A glutamate on one helix marks this site on the hemerythrin-like domain-containing protein from Sinorhizobium, with acidic and hydrophobic residues mingled around it. The binder is a 125-residue nanobody (VHH). All structures and binding outcomes described here are computed, and none has been measured.

Target sequence: MTRQQRAVVWAKPAKEVARRLHPHFVREEEFALPPLSLLGALATGKLAPGMTDVLALTDRLEAELSGMLGEHKEIVAALGDLVAAVKAENMPKYTVFAQKLVLHARTEEEVLYPAAILVGHYVKRVLGR

Starting binder: QVQLVETGGGLVQTGGSLRLSCKASGRTFGLSSLGWFRQAPGKERDFVAKIGLFYGFITYADSVKGRFTISRDNASNMVYLLMNNLKPEDTAVYYCAALIGGGGGGRAPDSYAYWGQGTQVTVSS

The two are predicted to dock like this:
């Protein structure tokens, strides 16, 4: 098998990963991750002006959570295809990249998204909403 | 409450270059991107460029692609707009702006919650 033939084998999975990641990352920047900026202030027990700015974002994350988790499943599956292809080519740096993205997705599902949603609920409760 | 302060505007000849700087200070929650807009006399405020604060994705207006470069220094909380090959139609007040959340691709001024006071860029013939 020539080098050119091996490169063709993994090019399609790499393109599929990129195609799925970009719109997902755009959505995370729009509403899923920015509310986490409030955690430091809340950990000190102090409420600050502007905390209500995150409520539209945490409401949106809660409403779209199942969609975000579904996007993670599709991305993880595409990463699995990429890893299988690059492993056949002995390209370990792409495998490390994929492992970091899988861990990132799991951390978001298990910690970061729940924390962002909890931030929104906590702010509403403290402000009597 | 975030405060945005633009610097680096001025008078330059056609074909010249300027670098605008925006320093963000104060405390903000929910910030997703920083961007640049410009407003020529008698015109609406137009999108120039933005940079995402989590993943660093960059968006440019078509009229500035290849000539302008947006960048960010995470350590100093600075956002820059390097403007090369300037043209008289680039003459405007340039504003730094902060996007809370998203929607609409971040190109519409109404999407931005905080604005600087602006810095004048004048490109002479």
């Amino acid at each position: 098998m020539t080098r050119q033939q091996r490169a063709v084998v993994w090019a399609k999975p790499a393109k599929e990963v990129a195609r799925r990641l970009h719109p997902h990352f755009v959505r995370e920047e729009e509403f899923a991750l920015p509310p986490l900026s409030l955690l430091g202030a809340l950990a000190t027990g102090k409420l600050a002006p502007g905390m209500t700015d995150v409520l539209a974002l945490t409401d949106r994350l809660e409403a779209e959570l199942s969609g975000m988790l579904g996007e993670h499943k599709e991305i993880v599956a595409a990463l699995g295809d990429l890893v299988a292809a690059v492993k056949a080519e002995n390209m370990p740096k792409y495998t490390v990249f994929a492992q970091k993205l899988v861990l990132h997705a799991r951390t978001e599902e298990e910690v970061l998204y729940p924390a962002a949603i909890l931030v929104g609920h906590y702010v509403k409760r403290v402000l009597g909403r | 409450q975030v405060q945005l302060v633009e610097t680096g505007g001025g008078l330059v000849q056609t074909g010249g270059s300027l670098r605008l700087s925006c320093k963000a200070s104060g405390r903000t929650f929910g910030l997703s991107s920083l961007g640049w807009f410009r407003q020529a006399p008698g015109k609406e405020r137009d999108f120039v460029a933005k940079i995402g604060l989590f993943y660093g994705f960059i968006t440019y207006a078509d009229s500035v692609k290849g000539r302008f470069t947006i960048s960010r220094d995470n350590a100093s909380n600075m956002v820059y707009l390097l403007m090369n090959n300037l043209k008289p139609e680039d003459t405007a007040v340039y504003y730094c702006a902060a996007l809370i959340g998203g929607g609409g691709g971040g190109r519409a001024p109404d999407s931005y919650a905080y604005w600087g006071q602006g810095t004048q860029v004048t490109v002479s013939s």

Residues are numbered sequentially along each chain, not by an antibody scheme. The glutamate is target E29, which hydrogen bonds to the backbone of binder F54 and Y55 in CDR2. Nearby, binder F57 rests against target H22, F25 and V26. CDR1 lies by target S37 and L38, while CDR3 reaches target E30 and D53. Each trial alters the baseline, meaning the best design so far, and is judged against it.

## Trial 1: positions 57 and 101

It would seem that F57->Y with G101->P leaves predicted affinity far lower. In the baseline, binder F57 lies against target H22, F25 and V26, and binder G101 in CDR3 grazes target E29, E30 and L57. The variant cannot be placed reliably, so its contacts are unknown. An added hydroxyl or a stiffened loop could be responsible, and neither change is kept.

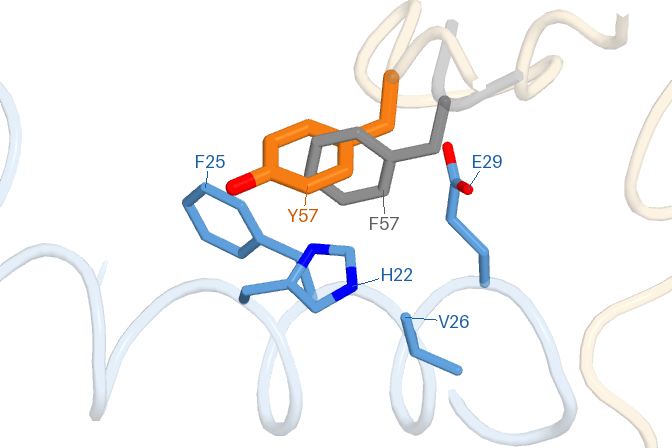
F57->Y beside target H22, F25, V26 and E29, with the old side chain gray, the new one orange and target residues blue. Here and below, any dashes link polar atoms that lie close in one sampled model; the text counts only contacts that most of the models share.

## Trial 2: positions 27, 52, 101 and 114

Of the baseline and the variant with R27->S, G52->P, G101->T and Y114->F, the better predicted binder is the baseline, by a wide margin. No dependable pose emerges. Binder R27 has no lasting contact to lose, but phenylalanine cannot make the hydrogen bond from binder Y114 to target D53. Replacing two glycines at the edge of the interface may also restrict the loops.

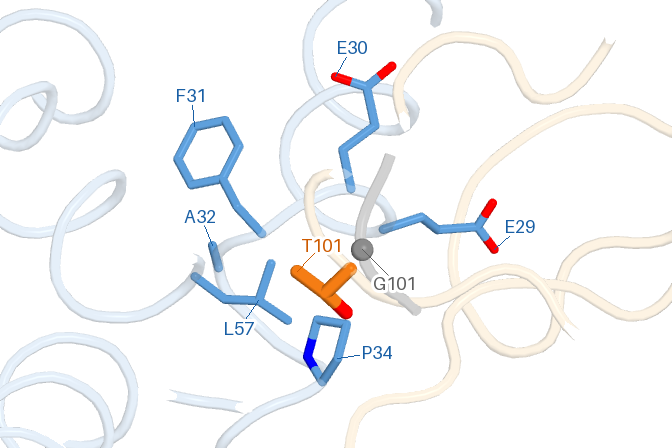
G101->T laid onto the baseline pose, near target E29, E30, P34 and L57.

## Trial 3: positions 30, 55, 57 and 100

The predicted effect of G30->V, Y55->F, F57->T and I100->L on binding is a reduction. Binder position 30 trades its backbone hydrogen bond to target S37 for contact with target D53 and V54. Binder F55 lacks the hydroxyl that bonded to target E28, and the smaller T57 gains a bond to target E29 but loses target V26. Binder L100 only brushes target D53, whose bond with binder Y114 disappears. New backbone bonds from binder G56 and I58 apparently do not compensate, and the baseline stands.

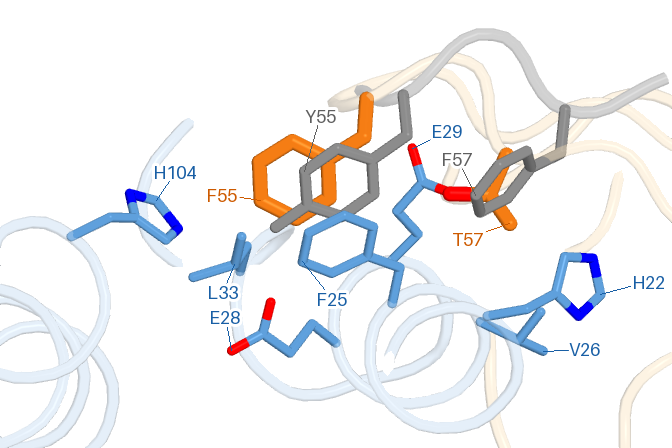
Y55->F and F57->T among target H22, F25, V26, E28, E29 and L33.

## Trial 4: positions 31, 103, 107 and 108

Together, L31->I, G103->F, R107->G and A108->G render the binder much less potent in the prediction. Its position on the target becomes uncertain. In the baseline, binder L31 and G103 only skim target P34 and E30 respectively, and the other two make no consistent contact. Such sparse contacts do not explain the loss, though CDR3 may change shape.

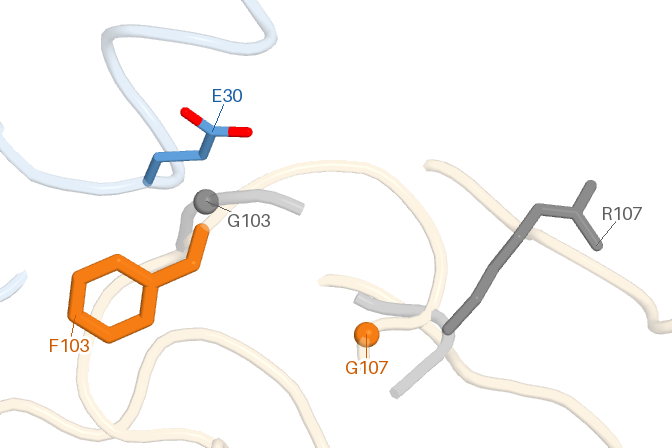
G103->F and R107->G, shown with target E30.

## Trial 5: positions 31, 52, 53 and 57

As a result of L31->D, G52->S, L53->I and F57->W, much predicted affinity is lost. No trustworthy complex is obtained. Binder G52 and L53 sit at the fringe of target E29. Tryptophan may be too large for the patch that binder F57 occupies, and aspartate brings negative charge toward an acidic site, but the causes cannot be separated.

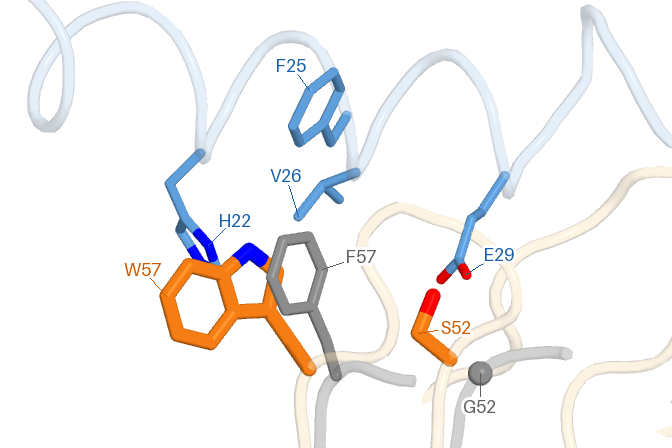
F57->W and G52->S laid onto the baseline pose, with target H22, F25, V26 and E29.

## Trial 6: position 53

With L53->S alone, the binder is predicted to bind more strongly than the baseline. Leucine only grazes target E29, and serine adds just a light touch on target P34. The larger differences lie elsewhere: binder R27 settles against target K46 and A48, the backbone of binder Q1 bonds to target D53, and binder F29 leaves target L38, A41 and A48. A smaller CDR2 side chain plausibly lets the nanobody sit differently. This variant becomes the baseline.

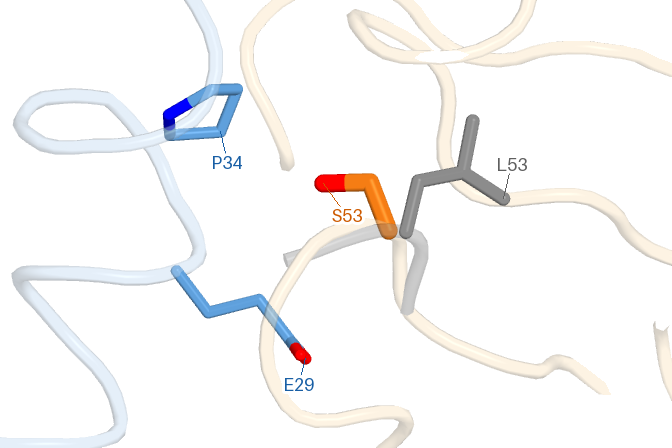
L53->S near target E29 and P34, with the old binder laid onto the new pose.

## Trial 7: positions 55 and 57

It would seem that Y55->F with F57->M leaves computed affinity far lower. Binder F55 still lies against target F25, E29 and L33 but no longer hydrogen bonds to target E28. Binder M57 keeps the neighbors of F57 and adds target H22, although a flexible chain may fit less snugly than a flat ring. The bond from binder Q1 to target D53 also goes. Both changes are dropped.

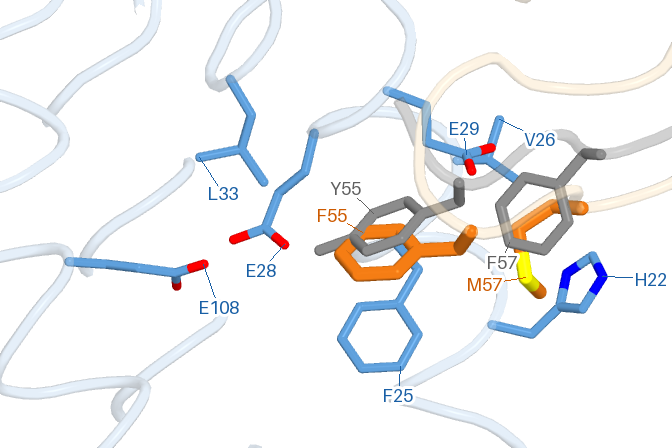
Y55->F and F57->M against target H22, F25, V26, E28, E29 and L33.

## Trial 8: position 55

Of the baseline and the Y55->F variant, the baseline is expected to be much the better binder. The ring stays against target F25, E29 and L33, and binder S53 gains a backbone bond to target E29, but the hydrogen bond to target E28 is gone. Since this change stands alone, the hydroxyl appears to matter in this particular baseline.

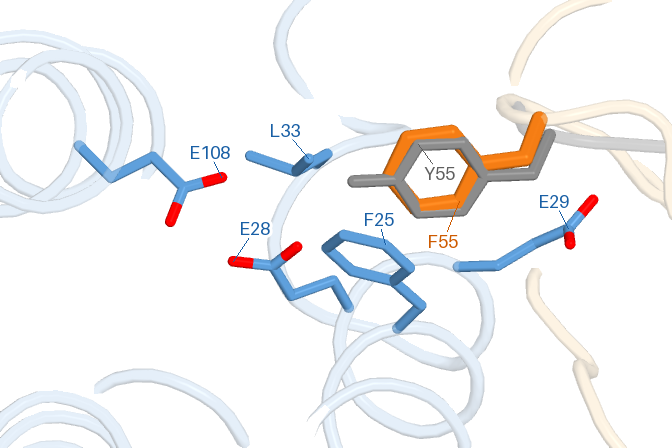
Y55->F beside target F25, E28, E29 and L33.

## Trial 9: positions 27 and 54

The modelled effect of R27->Y and F54->V on binding is an improvement. Binder Y27 keeps target A48 and M51 and exchanges target K46 for L38, a largely hydrophobic setting that should suit a ring. Binder V54 retains the backbone bond to target E29 and, despite being smaller, nestles against target E29 and P34 as well as L33. Binder Q1 and T28 lose their contacts with target D53 and M51 respectively. Either change could account for the gain, and both enter the baseline.

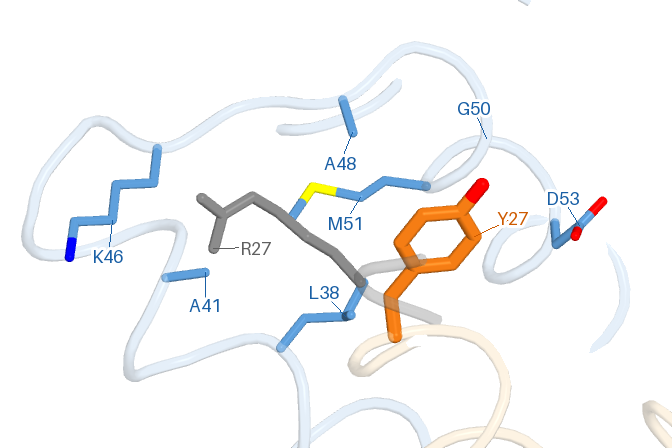
R27->Y among target L38, K46, A48 and M51.

## Trial 10: positions 27, 52, 57 and 101

Combining Y27->D, G52->E, F57->M and G101->D renders the binder far less potent, as modelled. The variant finds no convincing placement. It gives up the binder rings at 27 and 57, which both cover hydrophobic surface. It also puts acids where binder G52 and G101 approach target E29 and E30, so charge repulsion is a reasonable suspicion.

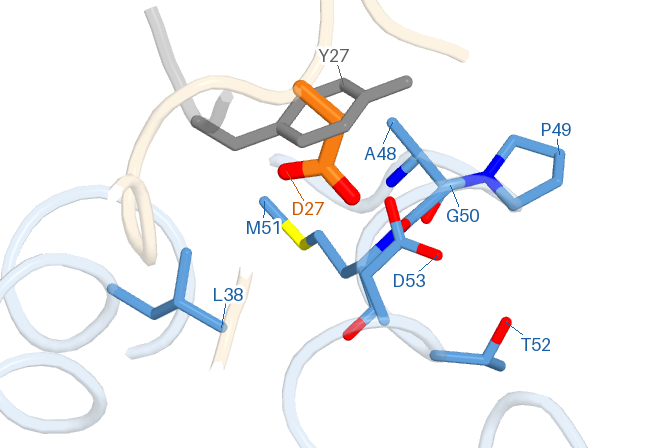
Y27->D laid onto the baseline pose, near target L38, A48, M51 and D53.

## Trial 11: positions 27 and 52

As a result of Y27->F and G52->L, predicted affinity falls sharply. Binder F27 leaves target L38, A48 and M51 and merely brushes target G50. Binder L52 presses against target E29, while binder G56 loses its backbone bond to that glutamate and binder F57 loses target H22 and F25. The added bulk may push CDR2 out of place, though the missing hydroxyl could contribute too. The baseline is unchanged.

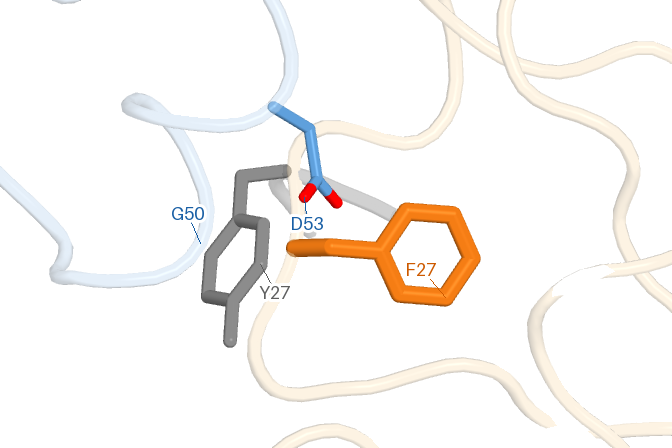
Y27->F with target G50 and D53, the old binder laid onto the new pose.

## Trial 12: positions 28, 33, 55 and 112

With T28->I, S33->A, Y55->F and Y112->N, the binder is predicted to bind more strongly than the baseline. Binder I28 and N112 gain only glancing contacts with target D53 and A56 respectively, and binder A33 stays clear of the target. Binder F55 again forfeits the bond to target E28.

Meanwhile, binder Y27 gains hydrogen bonds to target D53 and the backbone of target G50, and the backbone of binder L31 bonds to target S37. A better-seated CDR1 may outweigh the loss that Y55->F caused on its own in trial 8. No single change can take the credit, and all four are carried forward.

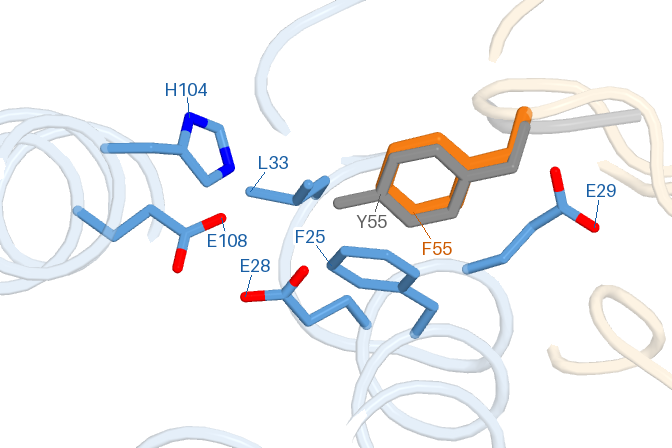
Y55->F with target F25, E28, E29 and L33.

## Trial 13: positions 27, 54, 55 and 112

It would seem that Y27->R, V54->F, F55->Y and N112->K leave predicted affinity lower. Binder Y55 recovers the bond to target E28, and binder K112 forms a salt bridge with target D53. However, binder R27 lacks the tyrosine's hydrogen bonds and its contact with target L38, binder F54 loses target P34, and binder G30 and L31 both release target S37. Attractive new pairings seem not to repay a loosened CDR1, so the baseline stays.

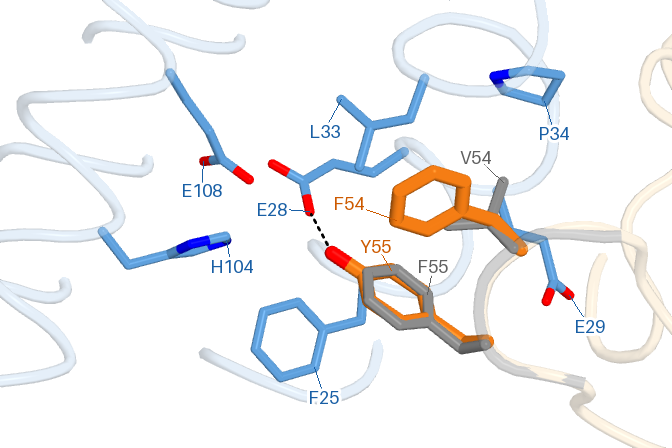
F55->Y and V54->F near target F25, E28, E29, L33 and P34.

## Trial 14: position 31

Of the baseline and the L31->E variant, the better predicted binder is the baseline, by far. Binder L31 by now sits among target P34, D53, V54 and L57, with its backbone bonded to target S37. The variant has no reliable pose. A glutamate here would probably bury a charge among hydrophobic side chains and next to an aspartate.

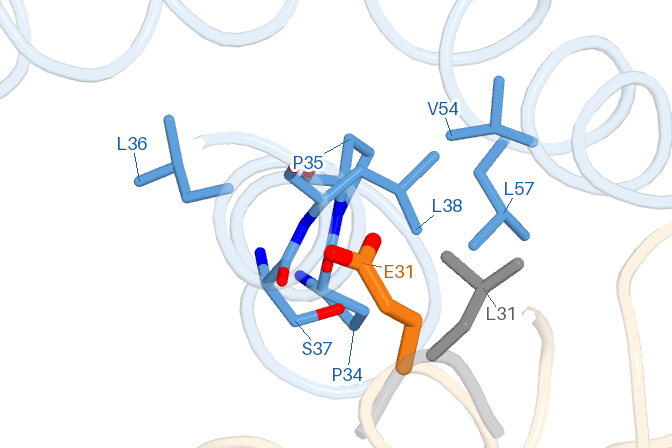
L31->E laid onto the baseline pose, among target P34, S37, V54 and L57.

## Trial 15: positions 28, 31, 52 and 56

The computed effect of I28->H, L31->I, G52->Y and G56->N on binding is a large reduction. The complex cannot be modelled with confidence. Binder I28 makes little contact, but isoleucine branches closer to the backbone than L31 and may fit its hollow poorly. Larger residues replacing binder G52 and G56 could also crowd target E29. None of these changes is kept.

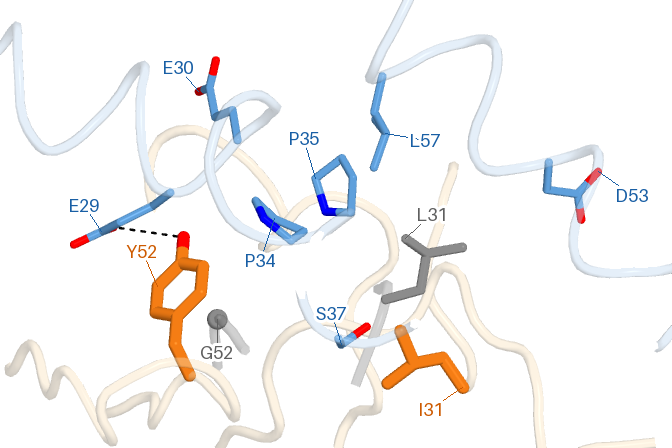
L31->I and G52->Y, with target E29, E30, P34, S37, D53 and L57.

## What the target wants

The best design overall comes from trial 12 and carries R27->Y, T28->I, S33->A, L53->S, F54->V, Y55->F and Y112->N. It is predicted to bind far better than the starting nanobody, with a confidently modelled interface.

Final binder: QVQLVETGGGLVQTGGSLRLSCKASGYIFGLSALGWFRQAPGKERDFVAKIGSVFGFITYADSVKGRFTISRDNASNMVYLLMNNLKPEDTAVYYCAALIGGGGGGRAPDSNAYWGQGTQVTVSS

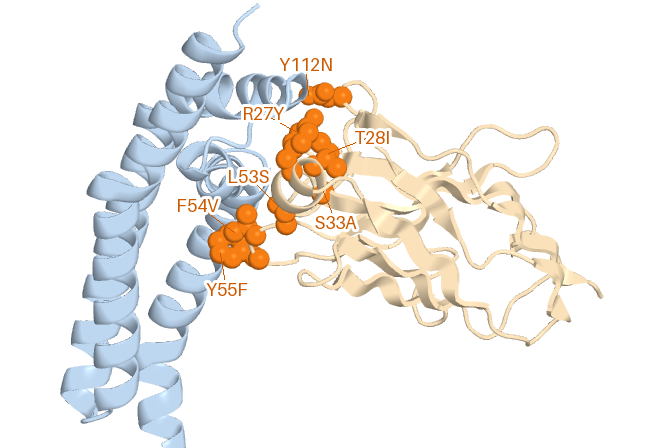
The final complex, with the target pale blue, the binder pale orange and side chains that differ from the start as orange spheres.

The predictions favor a binder that surrounds target E29 with backbone hydrogen bonds, here from binder positions 54 to 57 and G104. Around these, they favor a small serine at 53, a compact valine at 54, and aromatic rings at 55 and 57 over the patch around target F25. The hydroxyl at 55 matters in one background but can be spared in another.

On the other side of the site, they favor a tyrosine at binder 27, offering both hydrophobic contact and hydrogen bonds, and a leucine at 31, with the backbone of 30 and 31 holding target S37. Binder I100 and Y114 complete the contact around target D53.

The predictions argue most directly against an acid at binder 31. Variants that replace binder G52, G101 or F57 also all fare worse, although those changes never come alone, so keeping both glycines and the phenylalanine is the cautious choice.